# A nanobody against archaeal NusA

The target is a probable transcription termination protein, NusA, from a Micrarchaeota archaeon; the sequence may cover just one domain. Its site combines hydrophobic residues with charged side chains and exposed backbone.

Target sequence: MTSVISNEELQLINLLEDSTGAKALDVVNNDDGVIFVVTQGELGKAIGKQGVNIQKLKKQFGKPVEMIEFSPELEVFLKNLFKPVAVEEIDSKEENKIVHIKVDAENKGLAIGRNGSKIKKARLLLKRLFNVDDFKIL

Starting nanobody: QVQLVESGGGLVQPGGSLRLSCAASRSISNALVVGWYRQAPGKERESVASHYSGGIITYADSVKGRFTISRDNAKNTVYLQMNSLKPEDTAVYYCTTFKLGSPRPSWGQGTQVTVSS

Backbone model:
Amino acid sequence: MTSVISNEELQLINLLEDSTGAKALDVVNNDDGVIFVVTQGELGKAIGKQGVNIQKLKKQFGKPVEMIEFSPELEVFLKNLFKPVAVEEIDSKEENKIVHIKVDAENKGLAIGRNGSKIKKARLLLKRLFNVDDFKIL
Amino acid sequence: QVQLVESGGGLVQPGGSLRLSCAASRSISNALVVGWYRQAPGKERESVASHYSGGIITYADSVKGRFTISRDNAKNTVYLQMNSLKPEDTAVYYCTTFKLGSPRPSWGQGTQVTVSS
């Protein structure tokens, strides 16, 4: 369980499980969309055959929905988080409290998201799961 | 933070069994996940089995049905029962734990498993 989880977040995690059978460890929900962090090995269930499950959730929420697979290894989690954008370099300092990544320049906008929507959610997840204080895409 | 020591590796014939143990220096009861990874020479390290808080257990497809992860919180020990071993299971096996809000998992130094006739 995350260090801070609201009743709304718990309800969303339960909704994912009820709808897909997939277990989630965390979720970030805001006006710009929802990211579910699913347990390792559960991503296929969360998305569903030919995307049927994720498409139903997108319609139900009326906003973007992403599923990302958890890994306790920060480097692997960062790569999962930003798919399909490739993470080219990871520079971490102060026991990963400061994490800067480099992505392909042509895809930097996708990694940041419209109005910073993706990077804002990424920062919340990285803080809660890995205690990252300062995250930047260079 | 937590020290992890693996044991139980060795040389075994194809079809054989081994039980790996991982002793933790501190309680593992509040870890988000405890698990086993392996790394064969020249390969990337891969997840083998994970035991999440709340009872969720996951396995790599290559070991499903043959390997069983378990843990004994009273003894601060994680186990991997490895049955029907194949040469492709040859690797160094590492125990891990991860607590929420940690910058990285804790890793053991590994135990060698060699499956050869």

Numbering runs sequentially along each chain, without an antibody scheme. All structures and outcomes here come from computation, not from measured binding.

Initially, the binder's CDR1 loop meets target F70, CDR2 lies against target K23, L25, T39 and F70, and CDR3 reaches target residues including P72, L129 and F130. Each candidate is made from, and compared with, the best design so far.

## CDR2 and CDR3 side chains

Binder I56 in CDR2 rests on target K23, and L100 in CDR3 on target T2 and L129. Is I56F with L100R expected to keep, gain or lose binding?

Result: Likely to gain, and both changes carry forward. F56 extends its packing to target T39 and E42. R100 retains target L129, hydrogen-bonds to the L25 backbone and forms a salt bridge with D26. Broader coverage and charge pairing could both help.

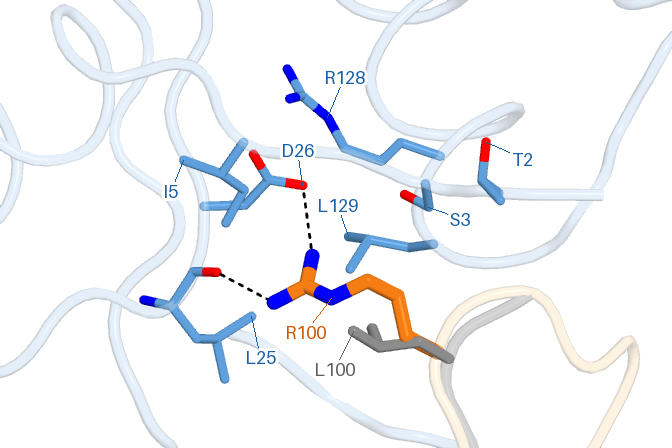
L100R near target L25, D26 and L129, with the old side chain gray, the new one orange and target residues blue. These views use one predicted model apiece and draw its polar contacts as dashes; only those that persist from model to model count as bonds in the text.

Binder Y52 in CDR2 contacts target L25, T39 and F70 and bonds to the Q40 backbone, while R100 pairs with target D26. Is predicted binding lower or higher after Y52H and R100F?

Result: Much lower, with no reliable pose. Phenylalanine cannot form the salt bridge, and histidine offers less hydrophobic surface; either might be responsible.

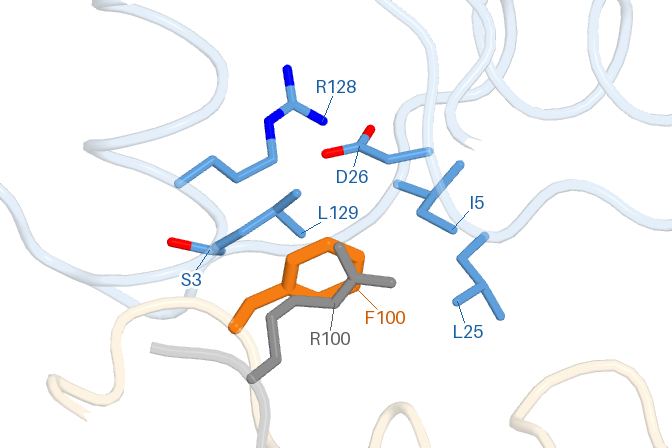
R100F beside target L25, D26 and L129.

Binder F56 covers target K23, T39 and E42, and F98 in CDR3 sits against target F70, P72 and F130. Do F56R and F98Y raise, lower or preserve predicted binding?

Result: They lower it sharply, leaving the placement uncertain. Arginine may be repelled by target K23, or tyrosine's hydroxyl may suit the hydrophobic patch poorly.

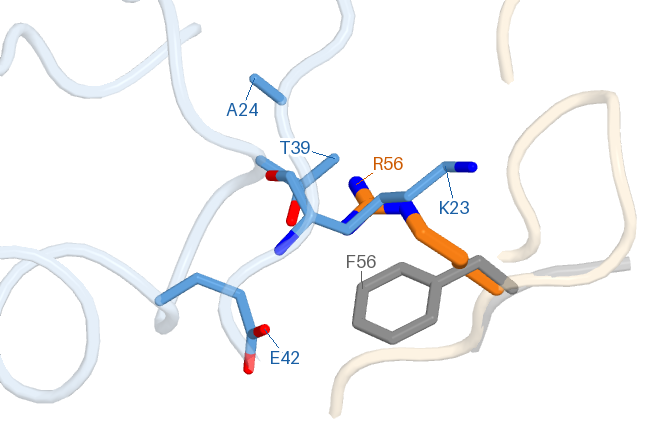
F56R overlaid on the earlier pose, near target K23, T39 and E42.

## CDR1 and its neighboring loops

Binder V33 in CDR1 only grazes target F70, and R104 in CDR3 forms a salt bridge with target E95. Would you keep or drop V33L with R104Q?

Result: Keep it; predicted binding improves, and both changes carry forward. L33 reaches target P72, Q104 makes no lasting contact, and binder P103 settles against target E95. The added packing may outweigh the lost salt bridge.

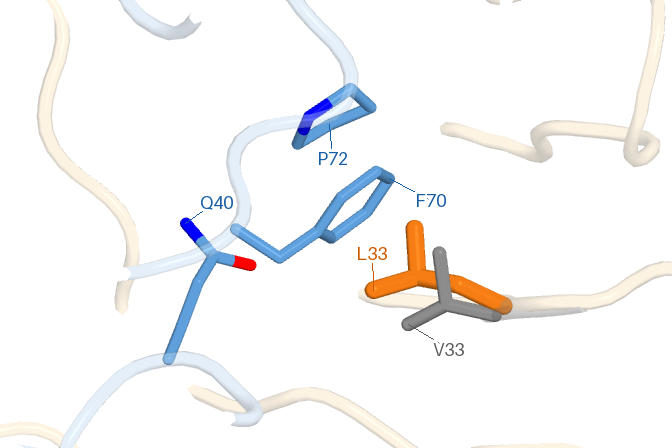
V33L near target Q40, F70 and P72.

Neither binder V34 in CDR1 nor S53 in CDR2 consistently touches the target. How does V34M with S53F fare against the best design so far?

Result: It fares worse in the prediction. Neither new side chain engages the target, and binder P103 loses target E95. The contacts offer little explanation.

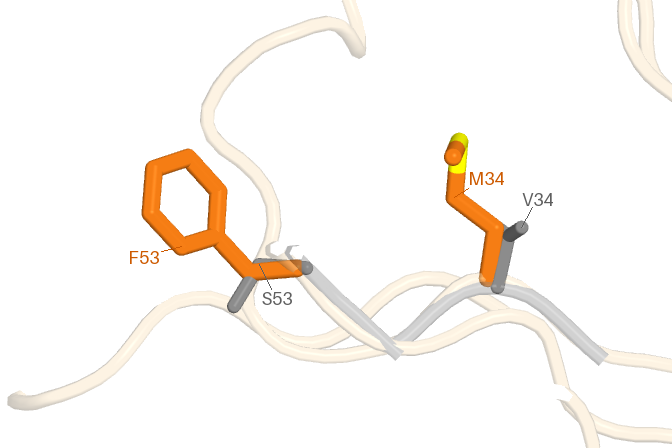
V34M and S53F, with no target residue close enough to draw.

Binder L32 in CDR1 lies on target L25 and F70, and F56 on target K23, T39 and E42. Is L32V with F56Y expected to keep, gain or lose binding?

Result: Likely to lose. Y56 adds a hydrogen bond to target E42, which binder T58 now also touches, but the shorter V32 no longer reaches target F70. The new bond may not repay the lost hydrophobic contact.

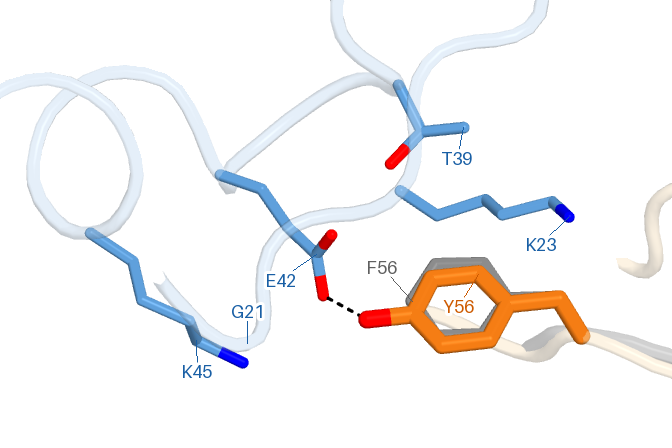
F56Y beside target K23, T39 and E42.

## Around target T39 and L129

Binder Y52 spans target L25, T39, Q40 and F70, while G101 in CDR3 bonds backbone to backbone with target R128 and L129. Is predicted binding lower or higher after Y52R and G101P?

Result: Far lower, and no convincing pose emerges. Proline lacks a backbone NH and restricts the loop, while arginine brings charge to a partly hydrophobic surface. Either could disrupt the fit.

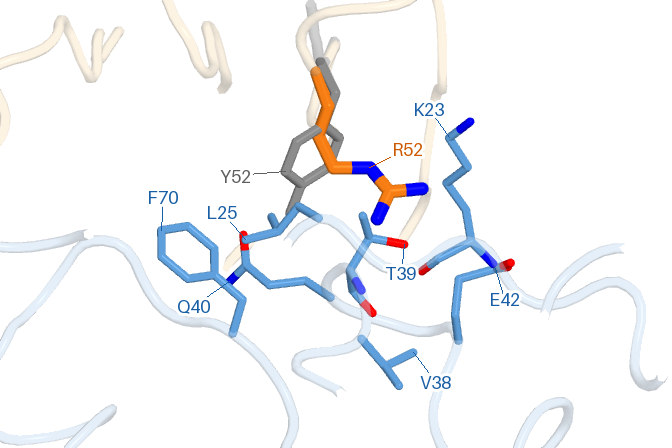
Y52R overlaid on the earlier pose, near target L25, T39, Q40 and F70.

Binder F56 lies across target K23, T39 and E42, and nearby T58 brushes target T39 and Q40. Do F56I and T58D raise, lower or preserve predicted binding?

Result: They lower it. I56 retains only target K23. D58 hydrogen-bonds to target T39 but sits close to the similarly charged E42. Reduced packing and repulsion are both plausible costs.

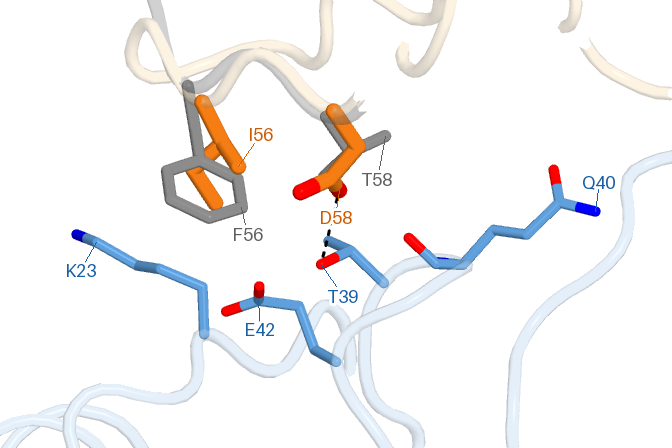
F56I and T58D near target K23, T39, Q40 and E42.

Binder L33 touches target P72, while R100 contacts target I5 and L129 and bonds to L25 and D26. Would you keep or drop L33Y with R100L?

Result: Drop it; predicted binding suffers badly, with no dependable pose. Leucine gives up arginine's polar bonds, but the starting design has a pose with L100, so the bulkier Y33 may contribute too.

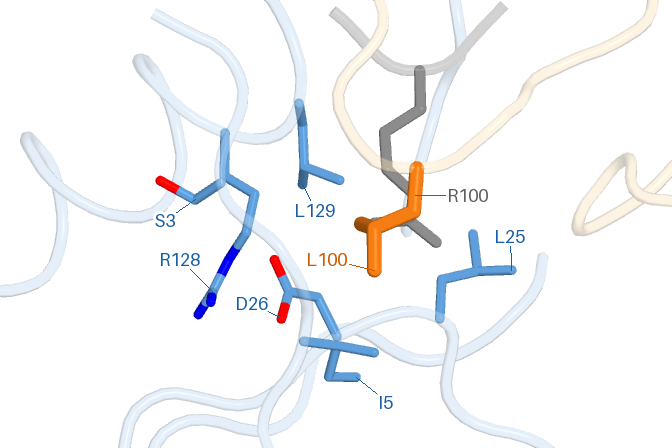
R100L beside target I5, L25, D26 and L129.

Binder Y52 and F56 together cover target K23, L25, T39, Q40, E42 and F70. How does Y52Q with F56H fare against the best design so far?

Result: It is predicted to fare worse. Q52 keeps the bond to the target's Q40 backbone but loses L25 and F70. H56 hydrogen-bonds to target E17 and E42. These polar gains seem insufficient to replace the aromatic packing.

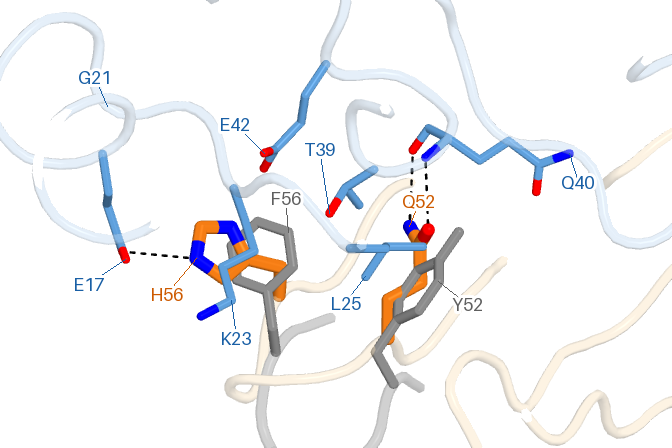
F56H and Y52Q among target E17, K23, T39, Q40 and E42.

Binder R100 pairs with target D26, and G101 bonds to the backbone of target R128 and L129. Is R100S with G101Y expected to keep, gain or lose binding?

Result: Likely to lose a great deal; the model cannot place it confidently. Serine cannot form the salt bridge, and tyrosine may obstruct the close backbone approach that glycine permits.

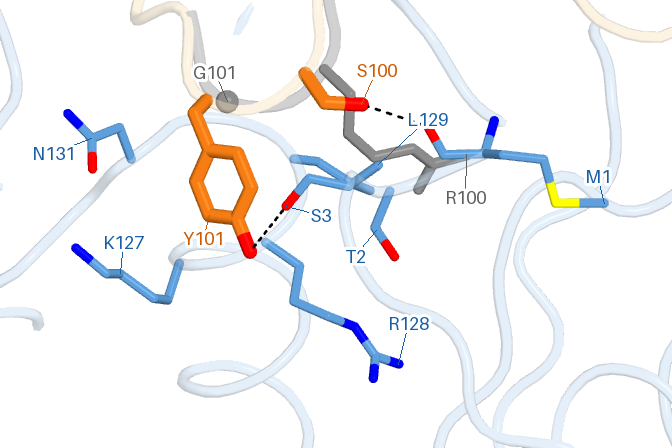
G101Y and R100S near target T2, S3, R128 and L129.

Binder Y52 meets target L25, T39, Q40 and F70, and F98 meets target F70, P72 and F130. Is predicted binding lower or higher after Y52K and F98Y?

Result: Much lower, without a trustworthy pose. Both changes add polarity against hydrophobic residues. F98Y again accompanies a large loss, though never on its own.

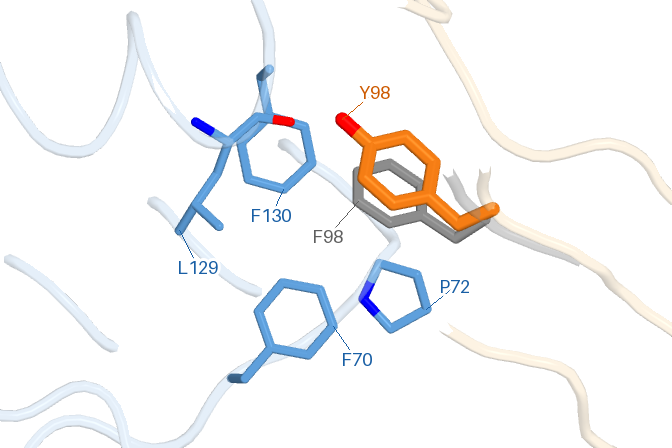
F98Y overlaid on the earlier pose, beside target F70, P72, L129 and F130.

Binder Y52 lies against target L25, T39 and F70, whereas K99 in CDR3 scarcely meets target L129. Do Y52Q and K99S raise, lower or preserve predicted binding?

Result: They lower it greatly, and the pose is unresolved. Y52Q retains a pose alongside F56H, so either H56 compensates there or K99 matters in a way its contacts do not show.

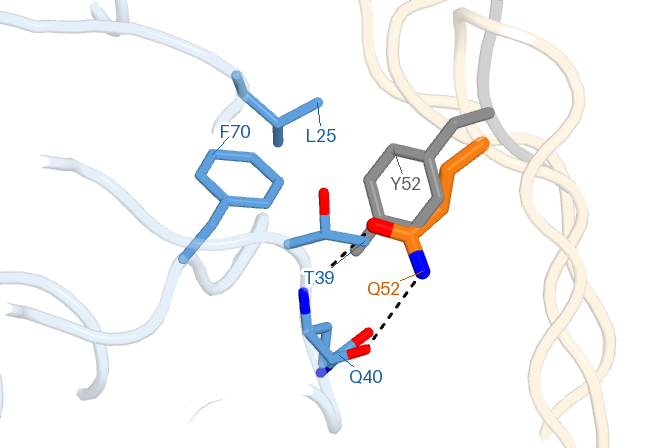
Y52Q near target L25, T39, Q40 and F70.

Binder L33 rests on target P72, and F56 on target K23, T39 and E42. Would you keep or drop L33Y with F56I?

Result: Drop it; predicted binding falls steeply. Y33 still touches target P72, and I56 keeps target K23 and T39 but loses E42. That small difference hardly explains the fall, though both candidates containing L33Y do very poorly.

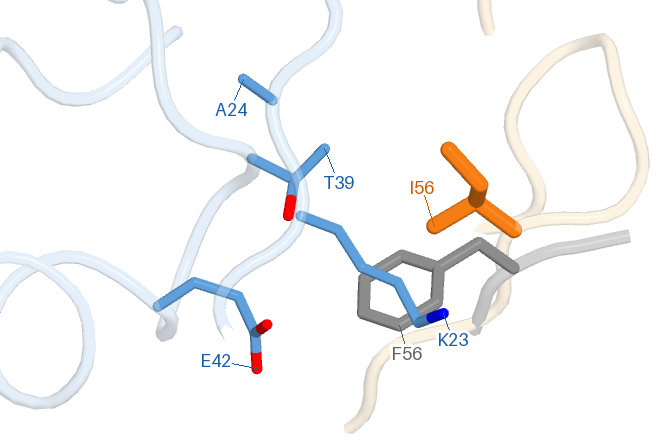
F56I beside target K23, T39 and E42.

## The CDR2 turn and CDR3 backbone

Binder Y52 contacts target L25, T39, Q40 and F70. P103 in CDR3 lies against target E95 and N96, bonding to N96 through its backbone. How does Y52L with P103G fare against the best design so far?

Result: It is predicted to fare better, and both changes carry forward. L52 sits on target K23 and T39, while G103 keeps the N96 bond and adds a backbone bond with target F130. Binder L33 moves from target P72 to L25 and F70, and F56 leaves target T39 and E42. A smaller hydrophobic residue and a freer backbone may together let the loops settle more closely.

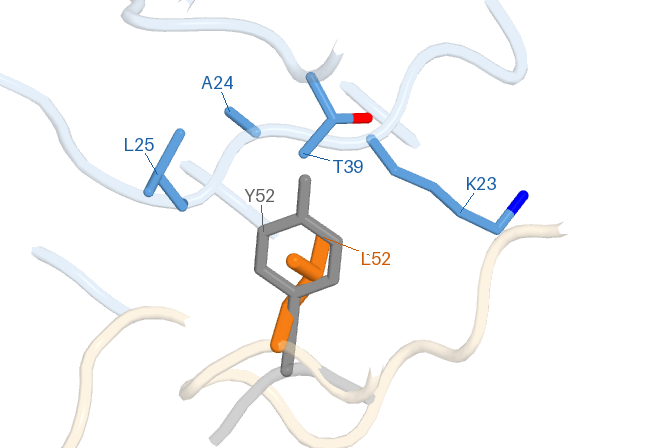
Y52L near target K23, L25 and T39, with the old binder overlaid on the new pose.

Binder S53 now touches target I5 and bonds to the L25 backbone, while S102 in CDR3 skims target L129. Is S53F with S102K expected to keep, gain or lose binding?

Result: Likely to lose heavily. F53 contacts target I13 and L25 but lacks serine's hydrogen bond, and K102 hardly engages. Binder L32 and L33 both lose target L25, suggesting that the ring displaces them.

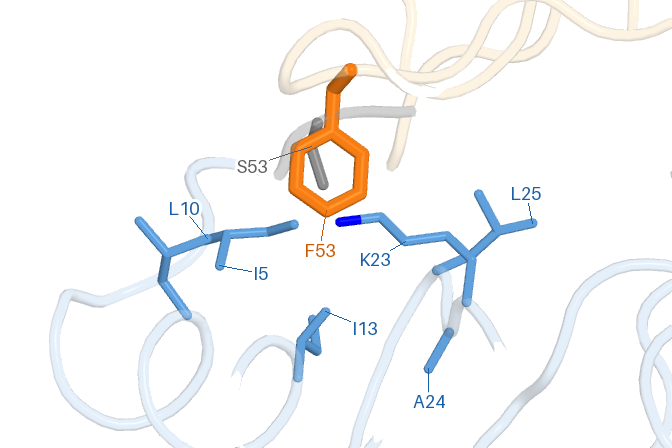
S53F among target I5, I13 and L25.

Binder G54 in CDR2 just brushes target L10, and G103 makes backbone bonds to target N96 and F130. Is predicted binding lower or higher after G54S and G103H?

Result: Lower, and the pose shifts. S54 has no stable contact. H103 touches target L74 and E94 and hydrogen-bonds to S92, but glycine's backbone bonds disappear. The added bulk may push the loop out of position.

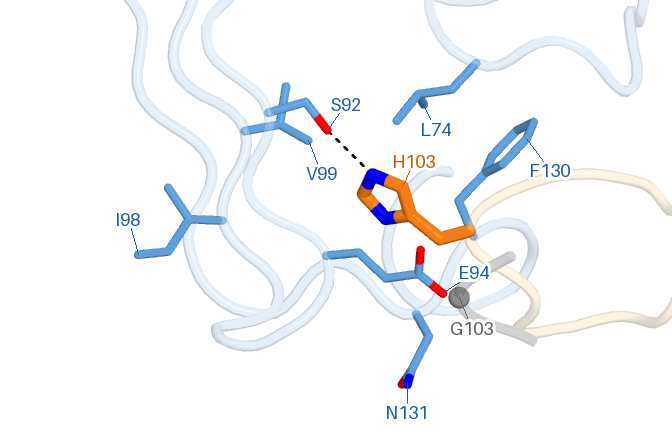
G103H near target L74, S92, E94 and F130.

## The whole interface

The best design overall carries V33L, Y52L, I56F, L100R, P103G and R104Q. Its modelled interface is confident, and its predicted binding is far better than the start's.

Final nanobody: QVQLVESGGGLVQPGGSLRLSCAASRSISNALLVGWYRQAPGKERESVASHLSGGFITYADSVKGRFTISRDNAKNTVYLQMNSLKPEDTAVYYCTTFKRGSGQPSWGQGTQVTVSS

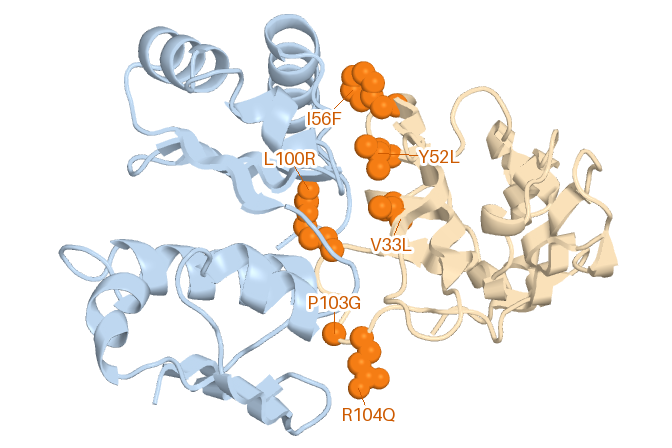
The final complex, with the target pale blue, the binder pale orange and side chains that differ from the start as orange spheres.

Because changes come in pairs, individual preferences remain inferences. The predictions favor hydrophobic coverage: binder L32 and L33 over target L25, F98 against target F70, P72, L129 and F130, and L52 on target K23 and T39. Binder F56 supplies a broad ring, finally resting on target I13, N14, E17 and K23.

They also favor well-placed polar bonds. Binder R100 pairs with target E9 and D26, and the small S53 bonds to the target's L25 backbone. Glycines at binder positions 101 and 103 let CDR3 bond to the target backbone from R128 to F130.

The predictions lean against charged or small polar residues at binder position 52, tyrosine at 33 or 98, shortening L32, replacing F56 or R100, and adding bulk at 53, 101 or 103.